User: The target is a tetracyclin repressor-like C-terminal domain-containing protein from Actinomycetes: MTRYLEALYHFLTRSHAGAAYRALLGEAQHDPEIAALLAGRDILGDTARAVVSRVAPGADPDRATGLLIGPMFFWVLSGRDPARLDPPDLARIFLAEVSPGKTACG

The starting design is a 72-residue minibinder: MKSREERIRELGLELGAEAEEQIEESGGDPSGFIRYLRSEFREAKENGFSAEDVIDAFFRAIDRVIREELEQ

Folding the sequences together gives this model.
């Protein structure tokens, strides 16, 4: 989980493919044809789905993927400082949210 | 003779290489690639692809980049 979020962070902030992807999402905000093309597409494909299905097998994969990646996308796309993101911490928060039981109930 | 999967894979490789080349030459500005992508929607129609095929190919290329990053 943590390694996936670190890979996504580096993809979105450091790669040319990530820059192209972010620009495409930006075009969708004001181009209805692009927005329609992106609707119903799996944003991050099979890798994200595989990670989510392994750690949250009973969850809706689309919903769980959104919970996993949403905070990172929001920070990066909204121009907030992505260095304030902490992929290990995001992983812990996600796992706590999708886990059926918490270890701290005493 | 090529399957839909093979055609999408080849298109995705082309889109990924073009994104890398254009953004690198522009010093990190992706707007040249966005113009290329819009022209690709038009040209794809002439070559038997839909705009959906172009988007699918691009997203598959993105998934490959993320997966390779994860494996490193």
């Amino acid at each position: 989980m943590t390694r996936y979020l670190e890979a996504l962070y580096h993809f979105l902030t450091r790669s040319h493919a990530g820059a192209a992807y972010r620009a495409l999402l930006g075009e969708a905000q004001h181009d209805p044809e692009i927005a329609a093309l992106l609707a119903g597409r799996d944003i991050l494909g099979d890798t994200a789905r595989a990670v989510v299905s392994r750690v949250a097998p009973g969850a809706d994969p689309d919903r769980a993927t959104g919970l996993l990646i949403g905070p990172m996308f929001f920070w990066v796309l909204s121009g907030r400082d992505p260095a304030r993101l902490d992929p290990p911490d995001l992983a812990r928060i996600f796992l706590a949210e999708v886990s059926p039981g918490k270890t701290a109930c005493g | 003779m090529k399957s839909r999967e093979e055609r999408i894979r080849e298109l995705g490789l082309e889109l990924g290489a073009e994104a890398e080349e254009q953004i690198e030459e522009s010093g990190g500005d992706p707007s040249g690639f966005i113009r290329y992508l819009r022209s690709e929607f038009r040209e794809a129609k002439e070559n038997g692809f839909s705009a959906e095929d172009v988007i699918d190919a691009f997203f598959r290329a993105i998934d490959r980049v993320i997966r390779e990053e994860l494996e490193q």

Where do they meet?

Reply: The binder's three helices cover a mostly helical site. It includes the target's hydrophobic Phe11, Tyr21, Leu24, Leu37 and Leu38, its charged Glu27, Asp31 and Arg41, and a loop leading into Asp46 and Thr47. All structures and outcomes here are computed predictions, evaluated at the interface, rather than measurements. Each step makes replacements in the working design, the best binder so far.

User: What do Ile23Tyr, Glu52Trp and Asp63Gln do together?

Reply: The binder's Ile23 rests on the target's His16 and Ala20, and Glu52 on Leu37 and Arg41. Asp63 touches Gly45 and hydrogen-bonds to Thr47, close to the like-charged Asp46. The variant ranks far worse, with no reliable bound structure. All three side chains grow, so crowding is plausible, but none can be singled out.

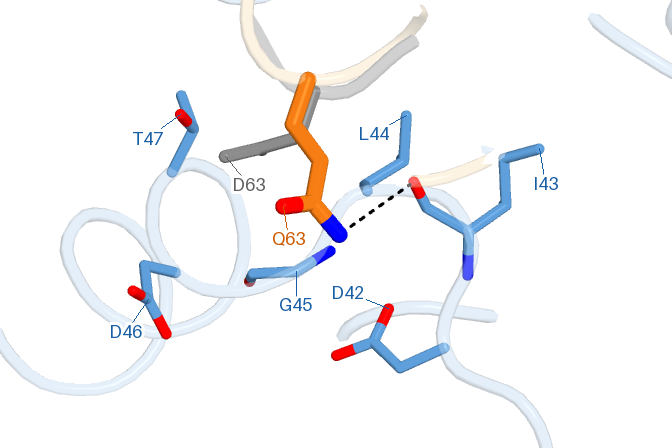
Asp63Gln beside target Gly45, Asp46 and Thr47, with the old side chain gray, the new one orange and target residues blue. Each close-up shows one of several predicted models, with close polar atoms joined by dashes; a bond that most other predictions lack is treated as absent in the text.

User: What about Ile62Leu?

Reply: Ile62, in the binder's third helix, lies against the target's Phe11 and Tyr21. The ranking is about the same, so isoleucine stays. Leucine keeps both partners and adds Ala17, while the binder's Phe58 loses Ala20 and Tyr21. Either hydrophobic shape seems to suit this aromatic patch.

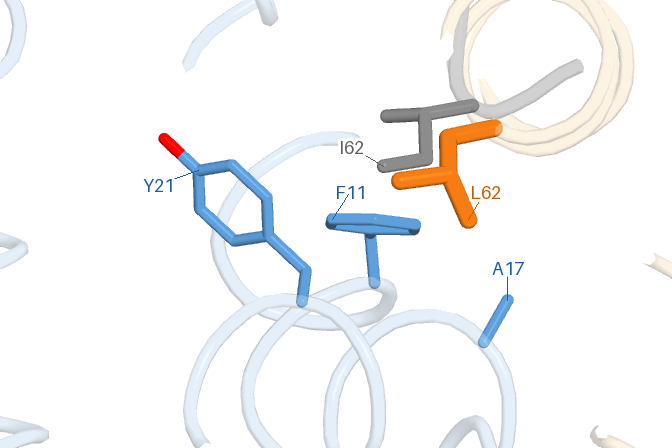
Ile62Leu with target Phe11, Ala17 and Tyr21.

User: And Glu52Phe?

Reply: Glu52, early in the third helix, touches the target's Leu37 and Arg41 without forming a salt bridge. This step ranks better, and Phe52 enters the working design. The ring contacts Leu37, and a nonpolar face probably covers that leucine more favorably than a carboxylate, which is costly to strip of water.

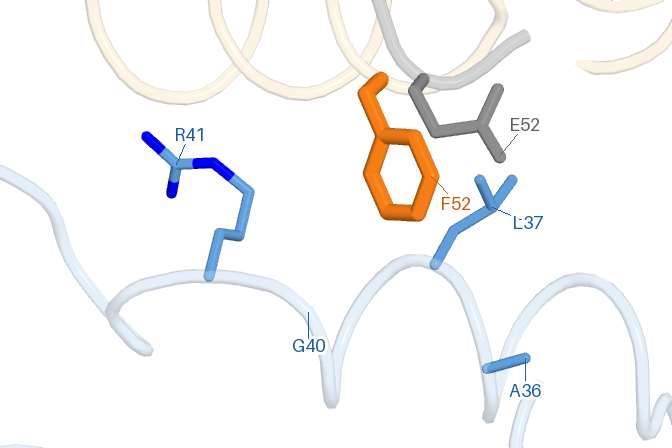
Glu52Phe with target Leu37, Gly40 and Arg41.

User: How does the combination of Ile23His, Asp63Asn and Val65Trp fare?

Reply: Ile23 meets the target's His16 and Ala20, Asp63 hydrogen-bonds to Thr47 beside Asp46, and Val65 touches Phe11 and Ala17. The result is far inferior by the score, and its placement on the target is uncertain. Tryptophan may be too large, or Thr47 may prefer a charged partner, but the effects cannot be separated.

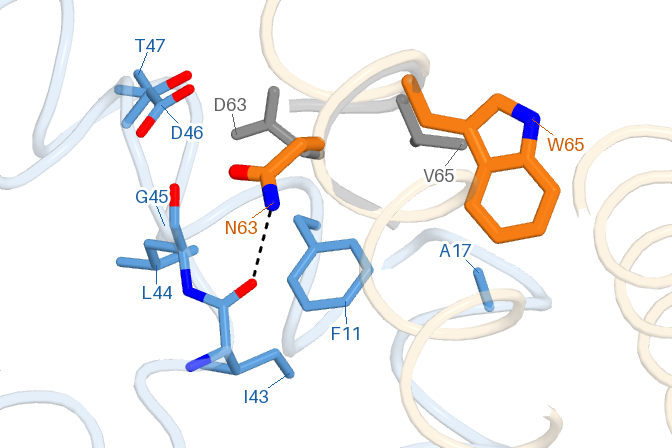
Asp63Asn and Val65Trp with target Phe11, Ala17, Asp46 and Thr47.

User: What happens with Ile34Phe?

Reply: Ile34, in the binder's second helix, sits against the target's Ala23, Leu24 and Glu27. Predicted binding is far weaker, and no dependable complex emerges. Both side chains are hydrophobic, so shape is the likely cause: a rigid ring may not fit where these helices meet.

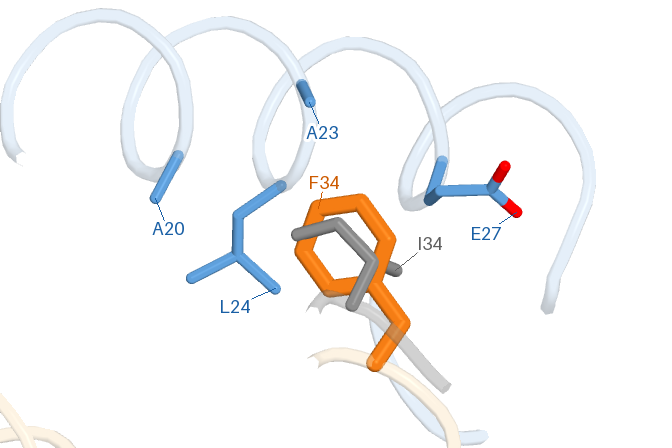
Ile34Phe with target Ala23, Leu24 and Glu27.

User: What comes of Ile55Met, Glu71Asn and Gln72Asn?

Reply: The third helix's Ile55 contacts the target's Leu37, Leu38 and Arg41, while Glu71 and Gln72, at the binder's end, have no lasting partners. The trio is superior by the score, and all three are carried forward. Met55 keeps both leucines and trades Arg41 for Leu24, while the asparagines stay clear of the target. Elsewhere, the binder's Asp63 gains Gly45 and loses its packing against Thr47, and Ile23 loses Ala20. Flexible methionine reaching into the leucine cluster is a plausible reason, though it is not tested alone.

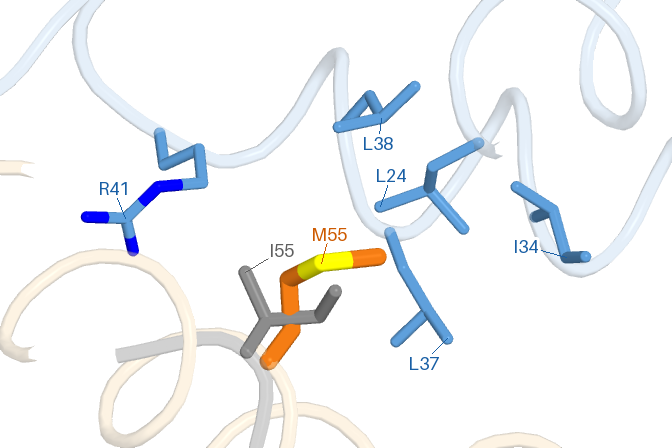
Ile55Met with target Leu24, Leu37, Leu38 and Arg41.

User: How does Glu69Gly compare?

Reply: Glu69, late in the third helix, leans on the target's Ala7 and His10. The design ranks far worse. Glycine only grazes Ala7 and loses His10, and the binder's Val65 leaves Ala17, though Ile23 regains Ala20. Removing the side chain probably uncovers this patch, and glycine may also loosen the helix.

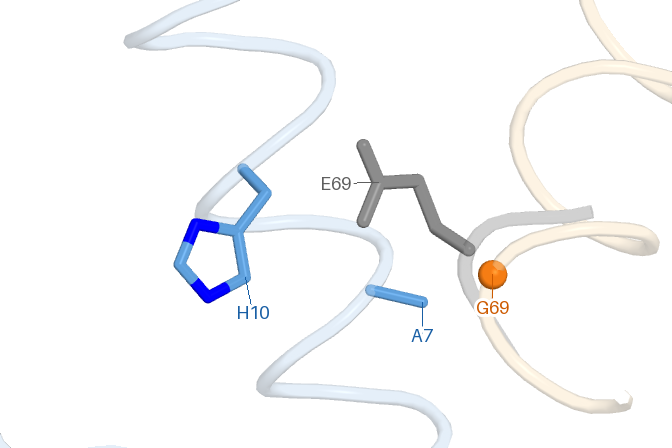
Glu69Gly with target Ala7 and His10.

User: What does Ile66Met do?

Reply: Ile66, one helical turn earlier, nestles against the target's Phe11 and Leu44. Here predicted binding is much weaker. Methionine keeps both and adds Tyr4, Ala7 and Leu8, but other contacts vanish: binder Pro30 with target Ala19, Met55 with Leu38, and Phe58 with Tyr21. The longer side chain may shift the whole binder, so a local gain can cost the wider fit.

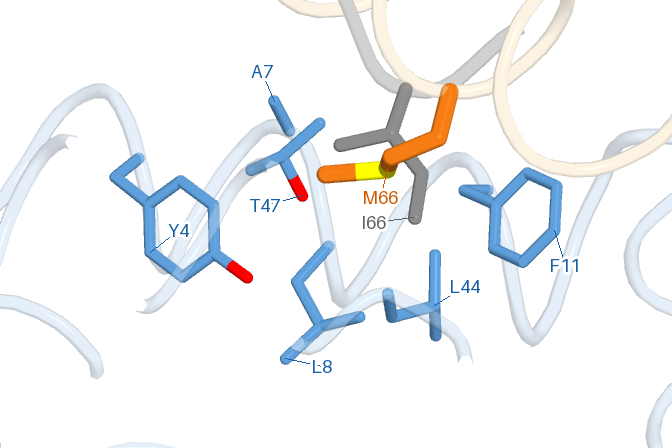
Ile66Met with target Tyr4, Ala7, Leu8, Phe11 and Leu44.

User: Suppose Ile34Phe comes with Phe59Gln and Ile62Gln?

Reply: Ile34 touches the target's Ala23, Leu24 and Glu27. Phe59 lies among Tyr21, Leu38, Arg41 and Leu44, and Ile62 meets Phe11 and Tyr21. The set ranks far worse and has no trustworthy bound arrangement. Ile34Phe does that alone, so this says little about the glutamines, although burying polar amides is usually costly.

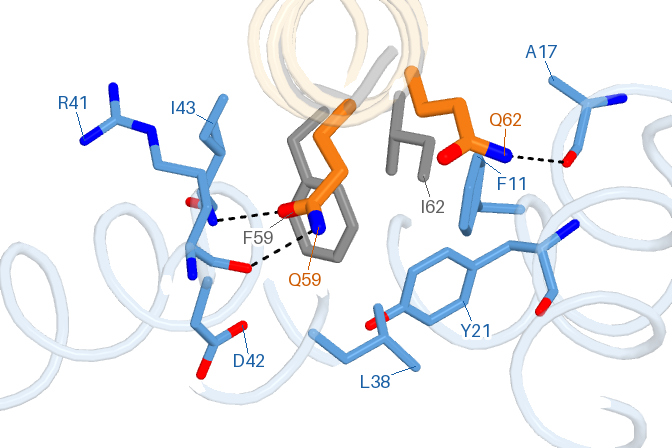
Phe59Gln and Ile62Gln with target Phe11, Tyr21, Leu38 and Arg41.

User: And Leu70Gly?

Reply: Leu70, near the end of the third helix, covers the target's Arg3, Tyr4 and Ala7, with a backbone hydrogen bond to Arg3. By the score, glycine is far inferior, leaving the binder's position unresolved. It could still offer that backbone bond, which suggests that leucine's nonpolar bulk or its support for the helix is what matters.

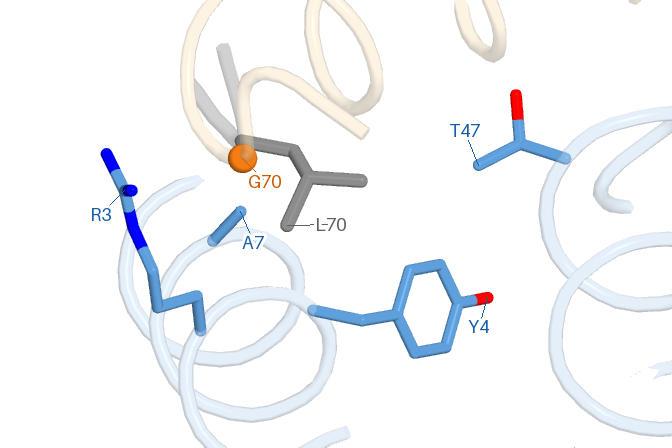
Leu70Gly with target Arg3, Tyr4 and Ala7.

User: What is the effect of Glu24Arg, Ala51Val and Phe52Leu?

Reply: Glu24, in the binder's first helix, hydrogen-bonds to the target's His16. Ala51 touches Leu37, and Phe52 now spans Leu37, Gly40 and Arg41. Predicted binding falls far below that of the working design, with no convincing complex. Reversing the charge beside His16 or reshaping the cover over Leu37 could each contribute.

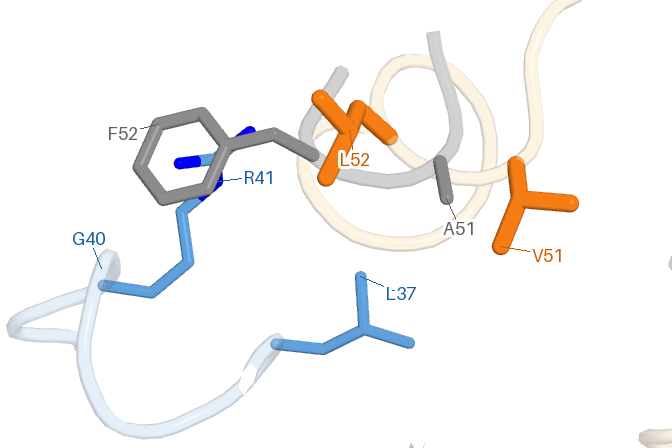
Phe52Leu and Ala51Val with target Leu37, Gly40 and Arg41.

User: How about Ile23Phe, Glu24Arg and Arg67Leu?

Reply: Ile23 and Glu24 both engage the target's His16, while Arg67 only brushes Thr47. This version ranks far worse and cannot be placed with confidence. Glu24Arg is shared with the previous step and replaces a hydrogen-bond acceptor with a donor, which makes it a suspect, but it is not isolated.

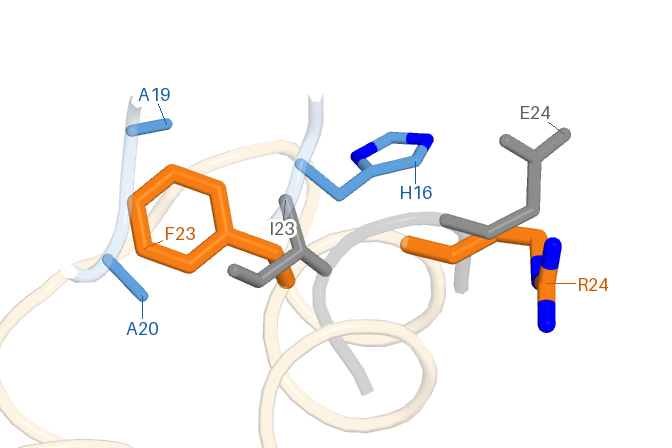
Ile23Phe and Glu24Arg with target His16, Ala19 and Ala20.

User: Where do Glu20Ser, Val65Trp and Leu70Gln lead?

Reply: Glu20 rests against the target's His16, Val65 against Phe11 and Ala17, and Leu70 against Arg3, Tyr4 and Ala7. The outcome is far inferior by the score, with no settled binding geometry. Losing leucine's nonpolar surface would fit the glycine result at 70, but the bulky tryptophan or shorter serine may matter too.

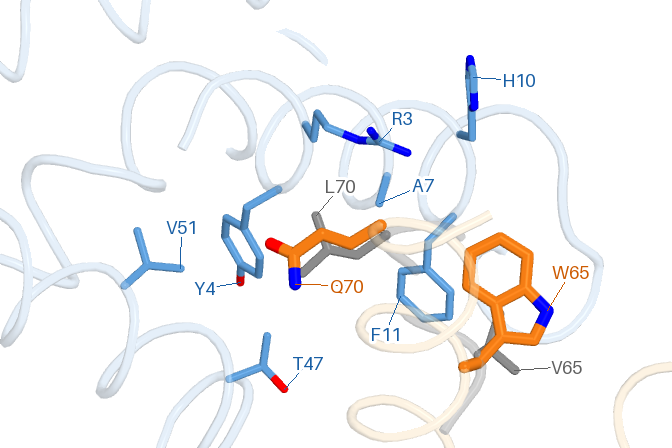
Leu70Gln and Val65Trp with target Arg3, Tyr4, Ala7 and Phe11.

User: What if Ile34Phe, Asp63Leu and Glu69Gly are combined?

Reply: Ile34 contacts the target's Ala23, Leu24 and Glu27, Asp63 hydrogen-bonds to Thr47 and the backbone of Asp46, and Glu69 meets Ala7 and His10. Together they rank far worse, and the modelled complex is unreliable. Leucine's side chain cannot hydrogen-bond, but its cost is hidden because each of the other replacements is very damaging alone.

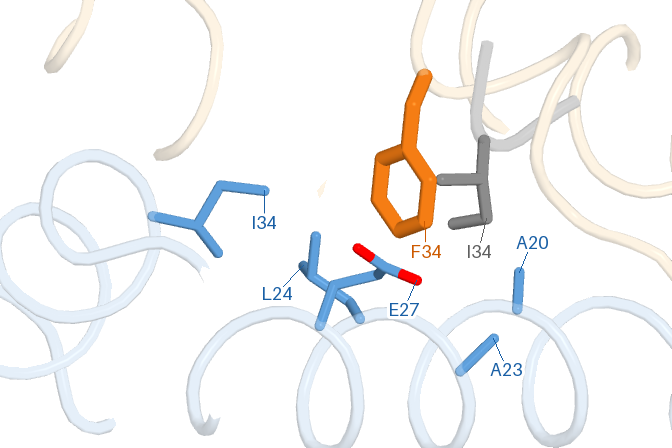
Ile34Phe with target Ala20, Ala23, Leu24 and Glu27.

User: What does Asp56Glu change?

Reply: Asp56, in the third helix, forms a salt bridge with the target's Arg41. Predicted binding is weaker with glutamate. The bridge persists and the binder's Ile23 regains Ala20, so the contacts don't explain the drop. Perhaps the longer side chain gives up more freedom to hold the same pairing.

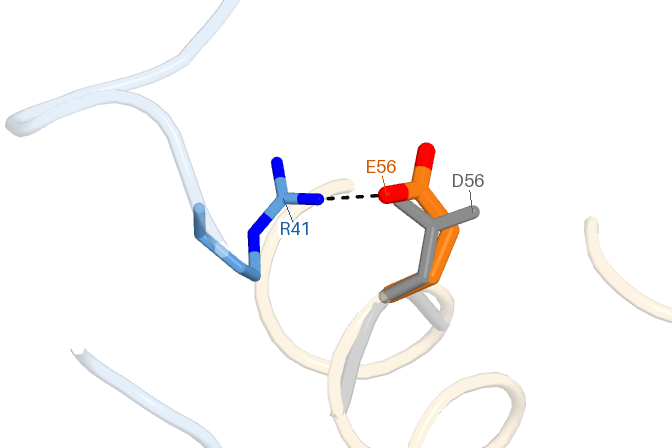
Asp56Glu with target Arg41.

User: And Ile62Gln by itself?

Reply: Ile62 sits against the target's Phe11 and Tyr21. The replacement ranks far worse. Glutamine touches both rings, and some contacts appear elsewhere, including binder Ile66 with target Tyr4. However, Pro30 loses Ala19, Met55 loses Leu38, and Asp56's salt bridge to Arg41 breaks. Since leucine is tolerated here, polarity is the likely problem.

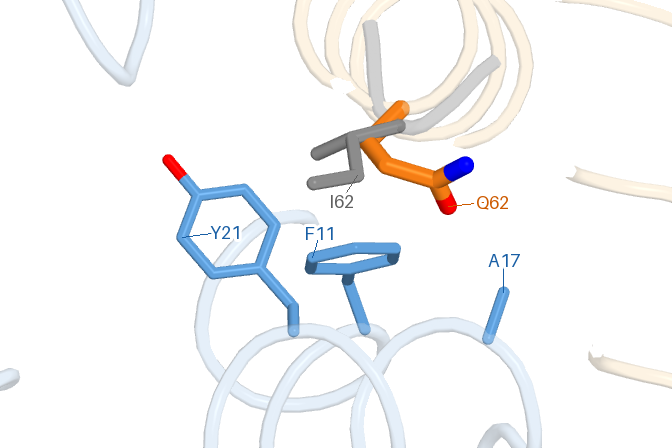
Ile62Gln with target Phe11, Ala17 and Tyr21.

User: Which design comes out best overall?

Reply: The one carrying Glu52Phe, Ile55Met, Glu71Asn and Gln72Asn. It ranks far better than the start, and its interface is predicted with confidence.

Its sequence is: MKSREERIRELGLELGAEAEEQIEESGGDPSGFIRYLRSEFREAKENGFSAFDVMDAFFRAIDRVIREELNN

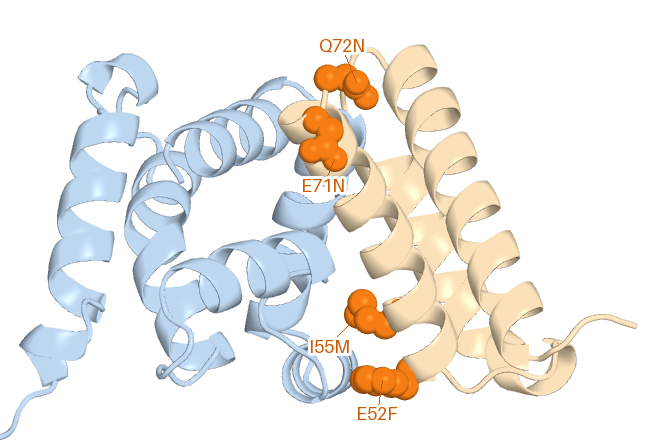
The final complex, with the target pale blue, the binder pale orange and side chains that differ from the start as orange spheres.

User: So what does this target want from a binder?

Reply: The predictions favor a closely fitted hydrophobic face, mostly along the binder's third helix. That means phenylalanine at 52 over the target's Leu37, probably methionine at 55 among Leu24, Leu37 and Leu38, and isoleucine or leucine at 62 against Phe11 and Tyr21. They also favor isoleucine at 34 and 66, and leucine at 70. The binder's Phe58 and Phe59 line this face too, though neither is tested alone.

Among polar positions, they favor aspartate at 56 facing the target's Arg41, and keeping glutamate at 69 beside His10. The best design also pairs binder Glu24 with target His16, Arg38 with Glu27 and Asp31, and Asp63 with Thr47, although their separate worth is unknown.

The predictions argue against a phenylalanine ring at 34, a polar amide at 62, methionine at 66, glycine at 69 or 70, and lengthening the acid at 56. Extra contacts are not enough, and a side chain seems to help only if the rest of the interface stays seated.